A leucine on a surface loop sat where the starting minibinder's second helix and third strand met the target, an alpha/beta hydrolase family protein from Nocardia.

Target sequence: MHYRVWPAGSPHTVAVLLHGLGQCSADYHRFARALNRCGITVFGIDQIGHGLSEGEWHAMAPIEDLASNASALIGLAAAEHPHLPFVLIGHSLGAGTAVVALAEEPGASARIARVVLLGTPEQVPVQGYSPPPVPTLVLHGADDRRAPIAPIRAWAGTSPTCRLIEIDDAGHDLLHEPVHRRLTREIIEFARAEDDRVPVRSRDVHRPRTVGRSAVGVPVR

Starting binder, 92 residues: GLTLIITVTPDGHVDEVQERFESGDDDEEALERLFLRRFGGSRDRRRRLRLFLEYIRAQMERNEEDEDDDDPTIERHVFRNADGGMIDFTVR

Predicted structure:
């Protein structure tokens, strides 16, 4: 397995990036550098059969093998950054890889705080995978001819933690289209979103009567 | 010239080698020998090494020509074997 790391100087977040079919991590250099400038260190995999990873062709390796490699990379990145939150970002085949990794692997689901899915293939809902059980941003081009939006709209709507943004005048490969600057800002904003572990109300919950007690201490994080 | 920091973890041992590479065929041949010594000479590994060397050449050209980007030239390239062996290249 080959992967790239674009280190940020003082990172507050780690992103793990899964590319689509026929791509490699090098195709995301501009995006990774933009994330770096906002305090996000990026680990970009080369999927099986792509870039500098092993494999002879851009063939359809079983999705489970791609998910296993993604989970291994998450583990390696977590060893380097044991206290930072992780964002998993996947495009097309990489979006499918992300969903499968989170559904089927313990290391991935234990570490990933947020998910970004771009150009999600309809095979994800067709094969019965639910949206990830963590905050998930789904970005989809309205004119995507490779991954039709209608199945993804229905699929994203089944989860309260899933937010779909439909991108007008955009196709499948969103981060290589004219909208890439806007979408990069959306992803950065989502990746650095405040951690809402506990509501601003204190853990000494007021009984359901008159309000008037002083709240003391707000845990959280 | 590029500075390569090379971390090798054969059989669970961390072995760090720092090399400075100037532009030239001799530096590429030395890097090739290091990679093949640590990873072996399988047909697939030789192909991956050639692709990596091509990427390093392109990175050197980009670093010399890049005035339109605030690009710090630091990247890491990590190769991990199925047997747990690892080579980590830090490129400047």

All structures were predicted, and every gain or loss in binding was calculated from them rather than measured.

That leucine, target Leu52, lay against binder Arg48, Leu51 and Phe52 of helix 2 and Phe79 of strand 3. The strand also paired with the target's N-terminal strand, through backbone hydrogen bonds from binder Arg76, Val78 and Arg80 to target Val5, Tyr3 and Met1. Each round mutated the best binder so far, the parent sequence.

## Round 1

The pair p.Met60Ala + p.Glu75Leu ranked better and became the parent sequence. On strand 3, Glu75 had rested against target Trp6 and hydrogen-bonded to target His29. Leucine kept only the tryptophan contact, plausibly a good match for a nonpolar side chain. Position 60, in helix 2, made no lasting target contact, but its contribution could not be separated.

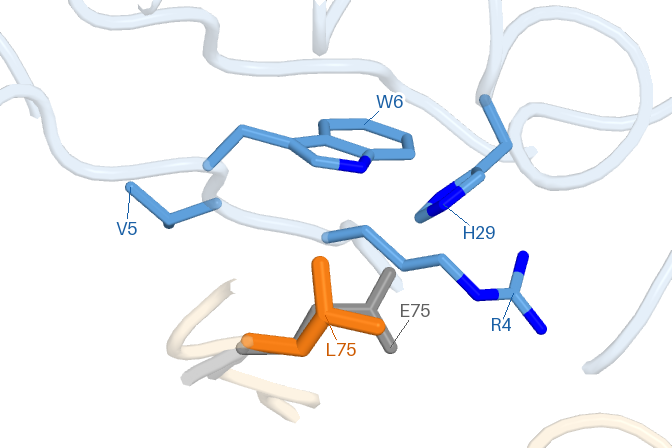
The p.Glu75Leu site, with the old side chain gray, the new one orange, and target Arg4, Val5, Trp6 and His29 blue. Here and below, any dashes link polar atoms that lie close in one sampled model; the text counts only contacts that most of the models share.

## Round 2

With p.Glu28Lys + p.Ile74Pro, the design scored far below the parent sequence and was dropped. Loop residue Ile74 had touched target Pro7, while Glu28, in helix 1, had no steady partner on the target. The variant could not be placed reliably, so contacts offered no explanation.

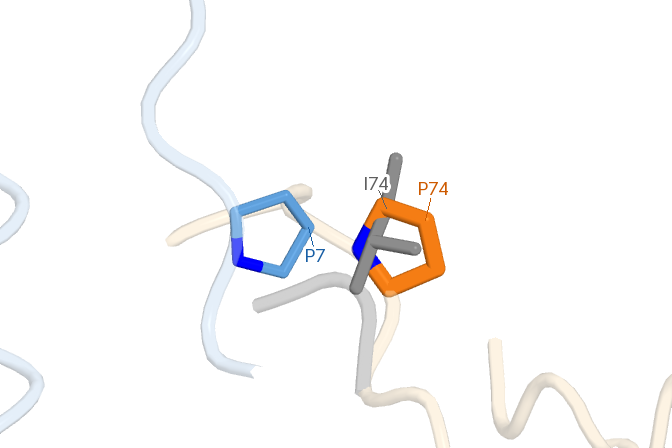
The p.Ile74Pro mutation beside target Pro7.

## Round 3

The combination p.Val78Ile + p.Phe79Leu ranked far worse. Val78 had lain against target Tyr3, and Phe79 against target His2 and Leu52. No trustworthy complex emerged, though losing a ring that spanned the target's strand and loop was a possible cause.

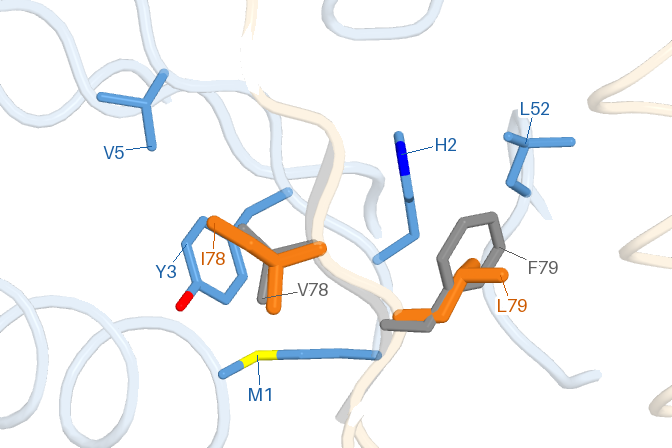
The p.Val78Ile + p.Phe79Leu pair with target His2, Tyr3 and Leu52.

## Round 4

Together, p.His77Gln + p.Arg80Ile were predicted to be strongly deleterious. His77 had contacted target Arg4, and Arg80 had reached target Leu76 while pairing with Met1. The new binding geometry was uncertain, and neither strand mutation could be blamed alone.

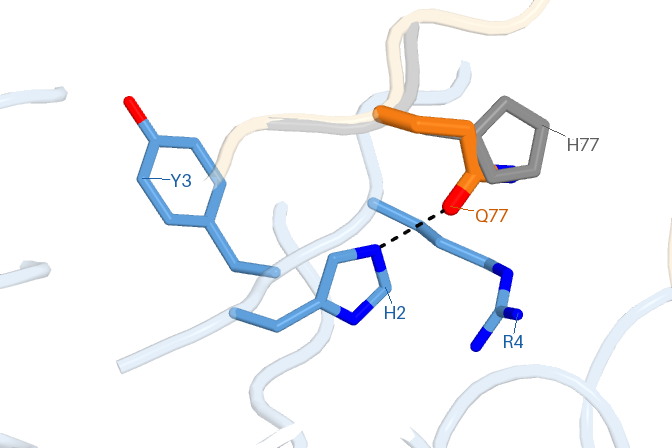
The p.His77Gln mutation near target His2, Tyr3 and Arg4.

## Round 5

The pair p.Tyr55Glu + p.Arg80Ile scored above the parent sequence and replaced it. In helix 2, Tyr55 had only grazed target Arg4, whereas glutamate formed a salt bridge with it. Ile80 preserved the backbone bond to target Met1 and settled against Tyr3. Binder Arg47 also gained contacts with target Gly51 and Trp57.

Charge pairing and nonpolar packing may both have helped. Isoleucine's acceptance here cast suspicion on p.His77Gln in round 4.

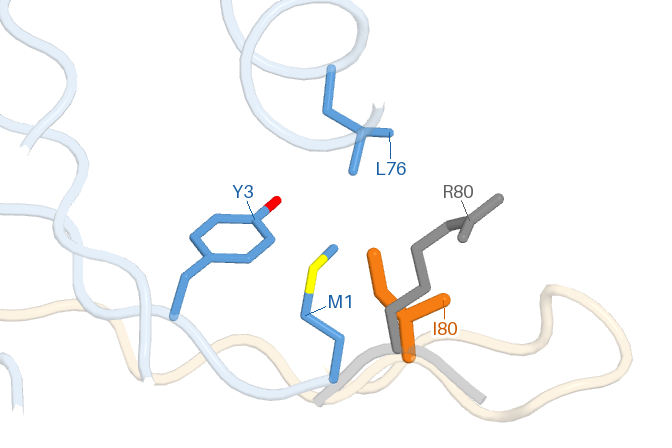
The p.Arg80Ile mutation among target Met1, Tyr3 and Leu76.

## Round 6

The variant p.Arg76Tyr + p.Val78Thr ranked worse. Strand pairing survived, and Tyr76 added contact with target Pro7, but the salt bridge from Arg76 to target Glu80 disappeared. Thr78 still met target Tyr3, now with a hydroxyl in place of a methyl group. Either the lost charge or the added polarity could have been costly.

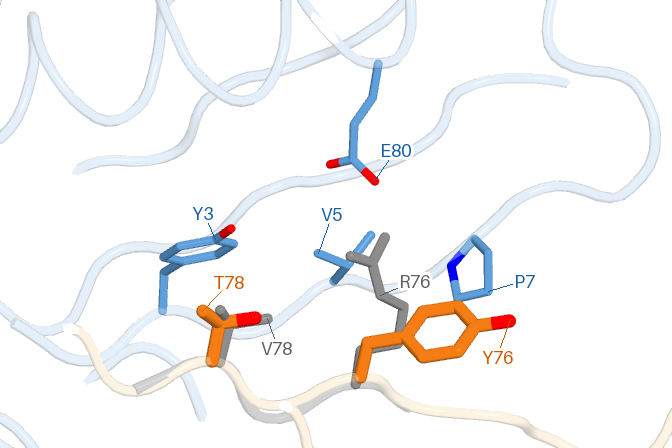
The p.Arg76Tyr + p.Val78Thr pair with target Tyr3, Val5, Pro7 and Glu80.

## Round 7

Introducing p.Val78Tyr + p.Phe79Met left the design far below the parent sequence. No dependable placement was found. Tyrosine may have been too bulky for valine's place against target Tyr3, and methionine may have replaced the ring against target His2 and Leu52 poorly.

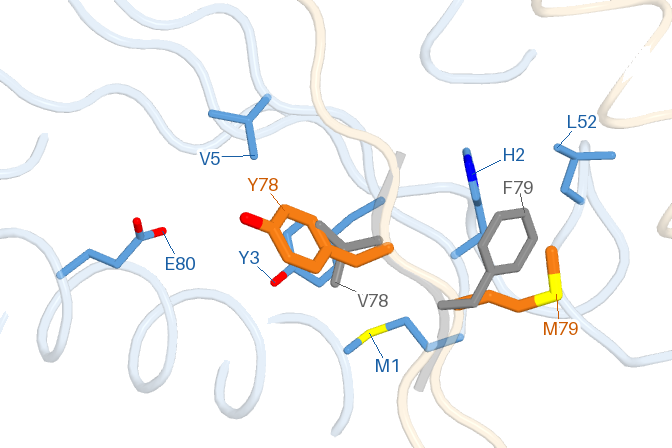
The p.Val78Tyr + p.Phe79Met pair near target His2, Tyr3, Val5 and Leu52.

## Round 8

The mutations p.Asp44Met + p.Val78Ile were predicted to be neutral and were not kept. In helix 2, Asp44 had touched target Glu54 and hydrogen-bonded to the Gly55 backbone; methionine did neither. Ile78 reproduced valine's contacts with target Tyr3, suggesting that p.Phe79Leu had been the greater problem in round 3.

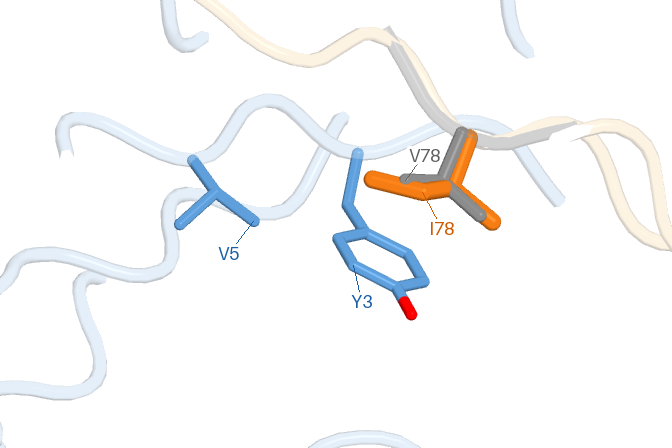
The p.Val78Ile mutation beside target Tyr3 and Val5.

## Round 9

The pair p.Arg45Ala + p.Ile74Pro was predicted to be beneficial and was carried forward. Position 45, in helix 2, had no stable target contact before or after. Pro74 merely brushed target Val5 and Pro7, where isoleucine had packed against Pro7, so contacts did not explain the gain. Proline was tolerated here, pointing to p.Glu28Lys or the different background in round 2.

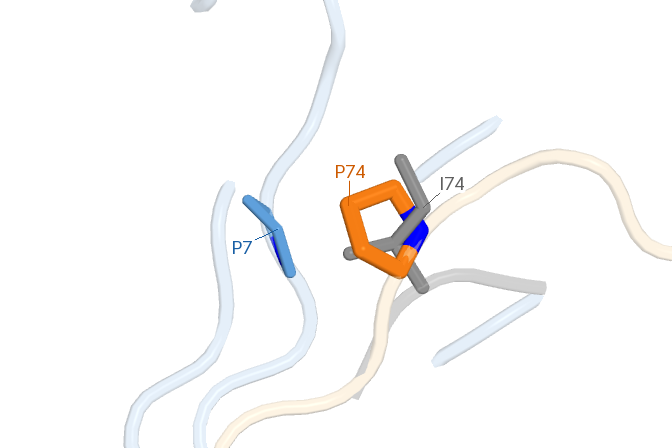
The p.Ile74Pro mutation next to target Pro7.

## Round 10

With p.Leu51Phe + p.Glu55Asp, the design ranked worse. Phe51 kept leucine's contact with target Leu52 and added Trp57, while Asp55 retained the salt bridge to target Arg4. The contacts gave no clear cause, although a larger ring or shorter acid might have strained the helix's fit.

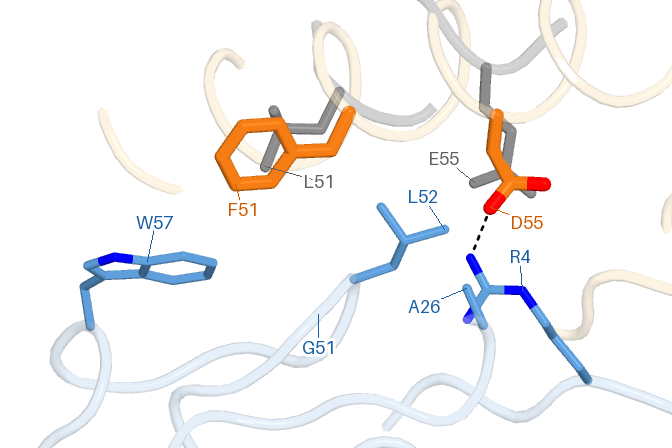
The p.Leu51Phe + p.Glu55Asp pair with target Arg4, Leu52 and Trp57.

## Round 11

The loop mutations p.Glu22Thr + p.Thr73Lys scored about level with the parent sequence, which stayed. Thr73 had touched target Pro7 and Arg33. Lys73 lost the former and gained a backbone hydrogen bond with the latter, but brought positive charge near target Arg37, perhaps cancelling any benefit. Position 22 remained without a steady target contact.

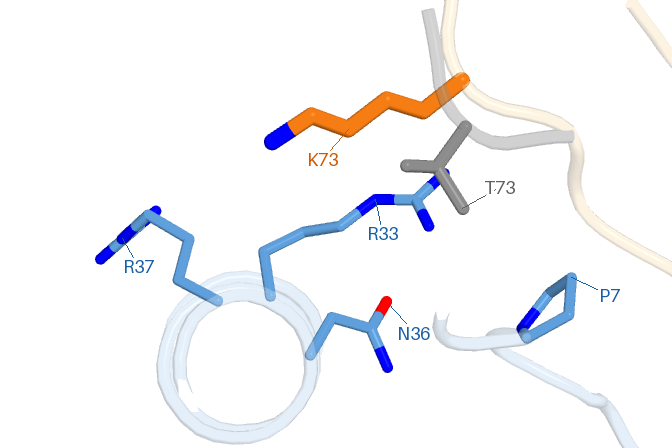
The p.Thr73Lys mutation among target Pro7, Arg33, Asn36 and Arg37.

## Round 12

The variant p.Gln59Tyr + p.Thr73Lys ranked about the same and was set aside. Neither residue at position 59, in helix 2, engaged the target consistently. Lys73 again bonded to target Arg33 while approaching Arg37, consistent with the same trade-off.

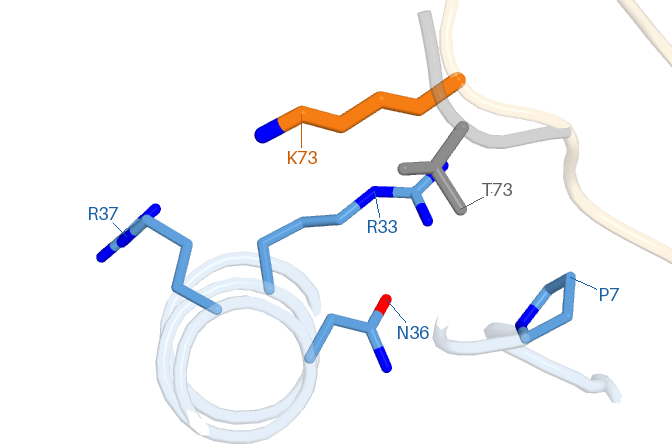
Target Pro7, Arg33, Asn36 and Arg37 around p.Thr73Lys.

## Round 13

The pair p.Arg47Met + p.Phe79Glu scored far below the parent sequence. Arg47, in helix 2, had hydrogen-bonded to the target backbone at Gly51 and Ser53 and leaned on Trp57. The variant's placement was unreliable, but methionine's side chain could not donate those bonds, and glutamate would probably have suited target Leu52 less than Phe79 had.

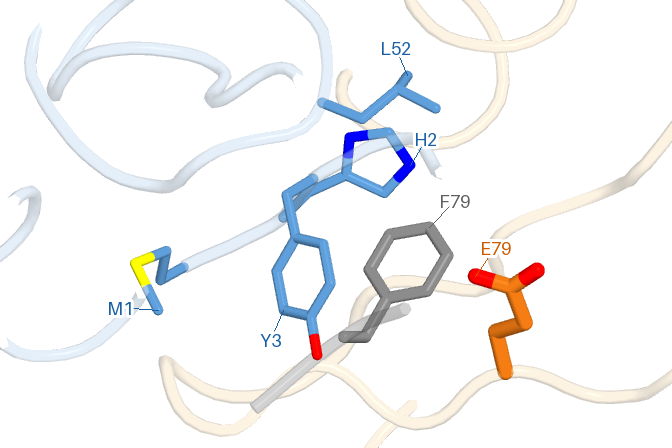
The p.Phe79Glu mutation, overlaid on the parent's pose, with target Met1, His2, Tyr3 and Leu52.

## Round 14

The combination p.Arg47Tyr + p.His77Asn ranked far worse. Tyr47 lost arginine's hold on the target loop, and binder Arg48 stopped packing against target Leu52 and Ser53. Asn77 hydrogen-bonded to target His2 and Arg4 but lacked histidine's packing against Arg4. Both changes may have contributed.

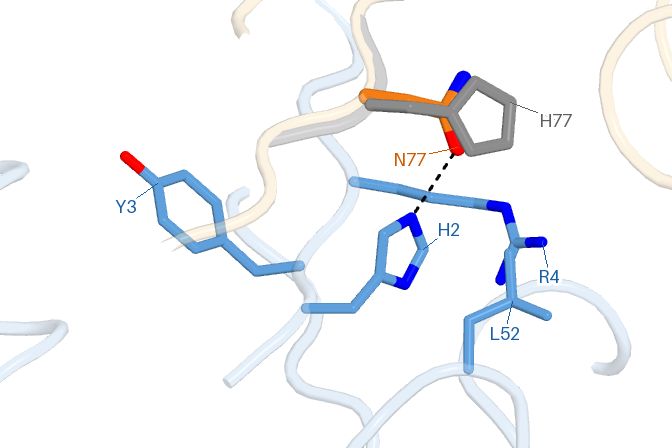
The p.His77Asn mutation with target His2, Tyr3, Arg4 and Leu52.

## Round 15

Together, p.Arg47Gln + p.Phe79Leu were predicted to be deleterious. Gln47 gave up the contacts with target Gly51, Ser53 and Trp57, and Leu79 reached target His2 but no longer Leu52. Both mutations removed contacts with the same loop, a likely reason for the decline.

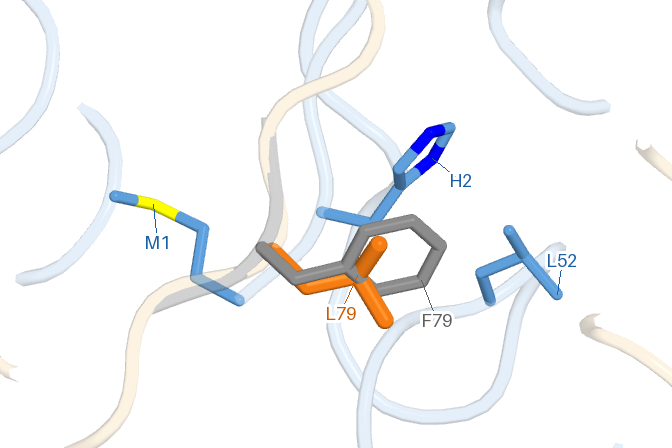
The p.Phe79Leu mutation near target Met1, His2 and Leu52.

## Round 16

The variant p.Glu55Gln + p.Ile80Val ranked alongside the parent sequence and was not adopted. Gln55 exchanged the salt bridge to target Arg4 for a hydrogen bond. Val80 kept the backbone bond to target Met1 and packed there instead of against Tyr3 and Leu76. A neutral polar partner for the arginine apparently sufficed in this pairing.

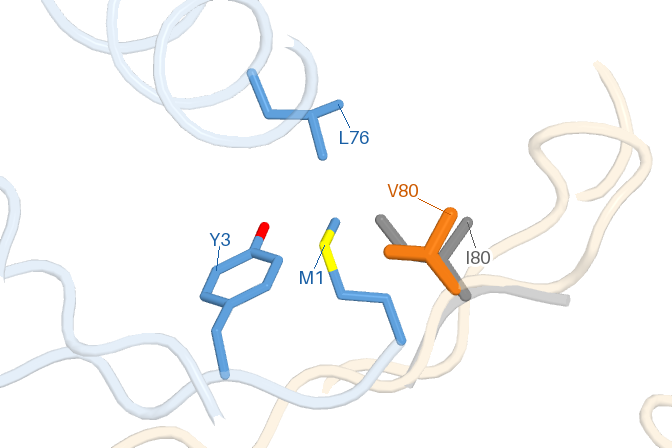
The p.Ile80Val mutation among target Met1, Tyr3 and Leu76.

## The design and its site

The best design came from round 9 and ranked far better than the start, with a confidently predicted interface. It carried p.Arg45Ala + p.Tyr55Glu + p.Met60Ala + p.Ile74Pro + p.Glu75Leu + p.Arg80Ile.

Final binder: GLTLIITVTPDGHVDEVQERFESGDDDEEALERLFLRRFGGSRDARRRLRLFLEEIRAQAERNEEDEDDDDPTPLRHVFINADGGMIDFTVR

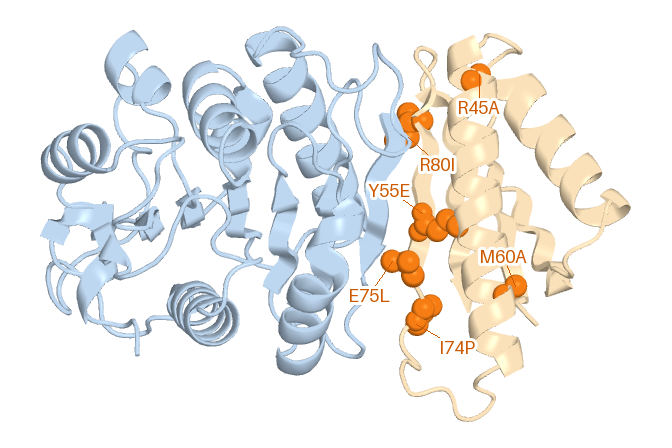
The whole final complex, with the target pale blue, the binder pale orange and side chains differing from the start as orange spheres.

Because mutations came in pairs, preferences at single positions remained inferences. The predictions favored a binder strand paired with the target backbone at Met1, Tyr3 and Val5. Along it, they favored Leu75 against target Trp6, Arg76 opposite target Glu80, His77 against target His2 and Arg4, and aromatic Phe79 spanning target His2 and Leu52. Valine or isoleucine suited binder positions 78 and 80.

On helix 2, they favored Arg47 and Arg48 bonding to the target loop's backbone, nonpolar Leu51 and Phe52 around target Leu52, and glutamate or glutamine at position 55 facing target Arg4. The changes to avoid were those found only in lower-ranking variants: replacing binder Arg47, Arg76, His77 or Phe79, putting threonine or tyrosine at 78 or lysine at 28, and combining Phe51 with Asp55.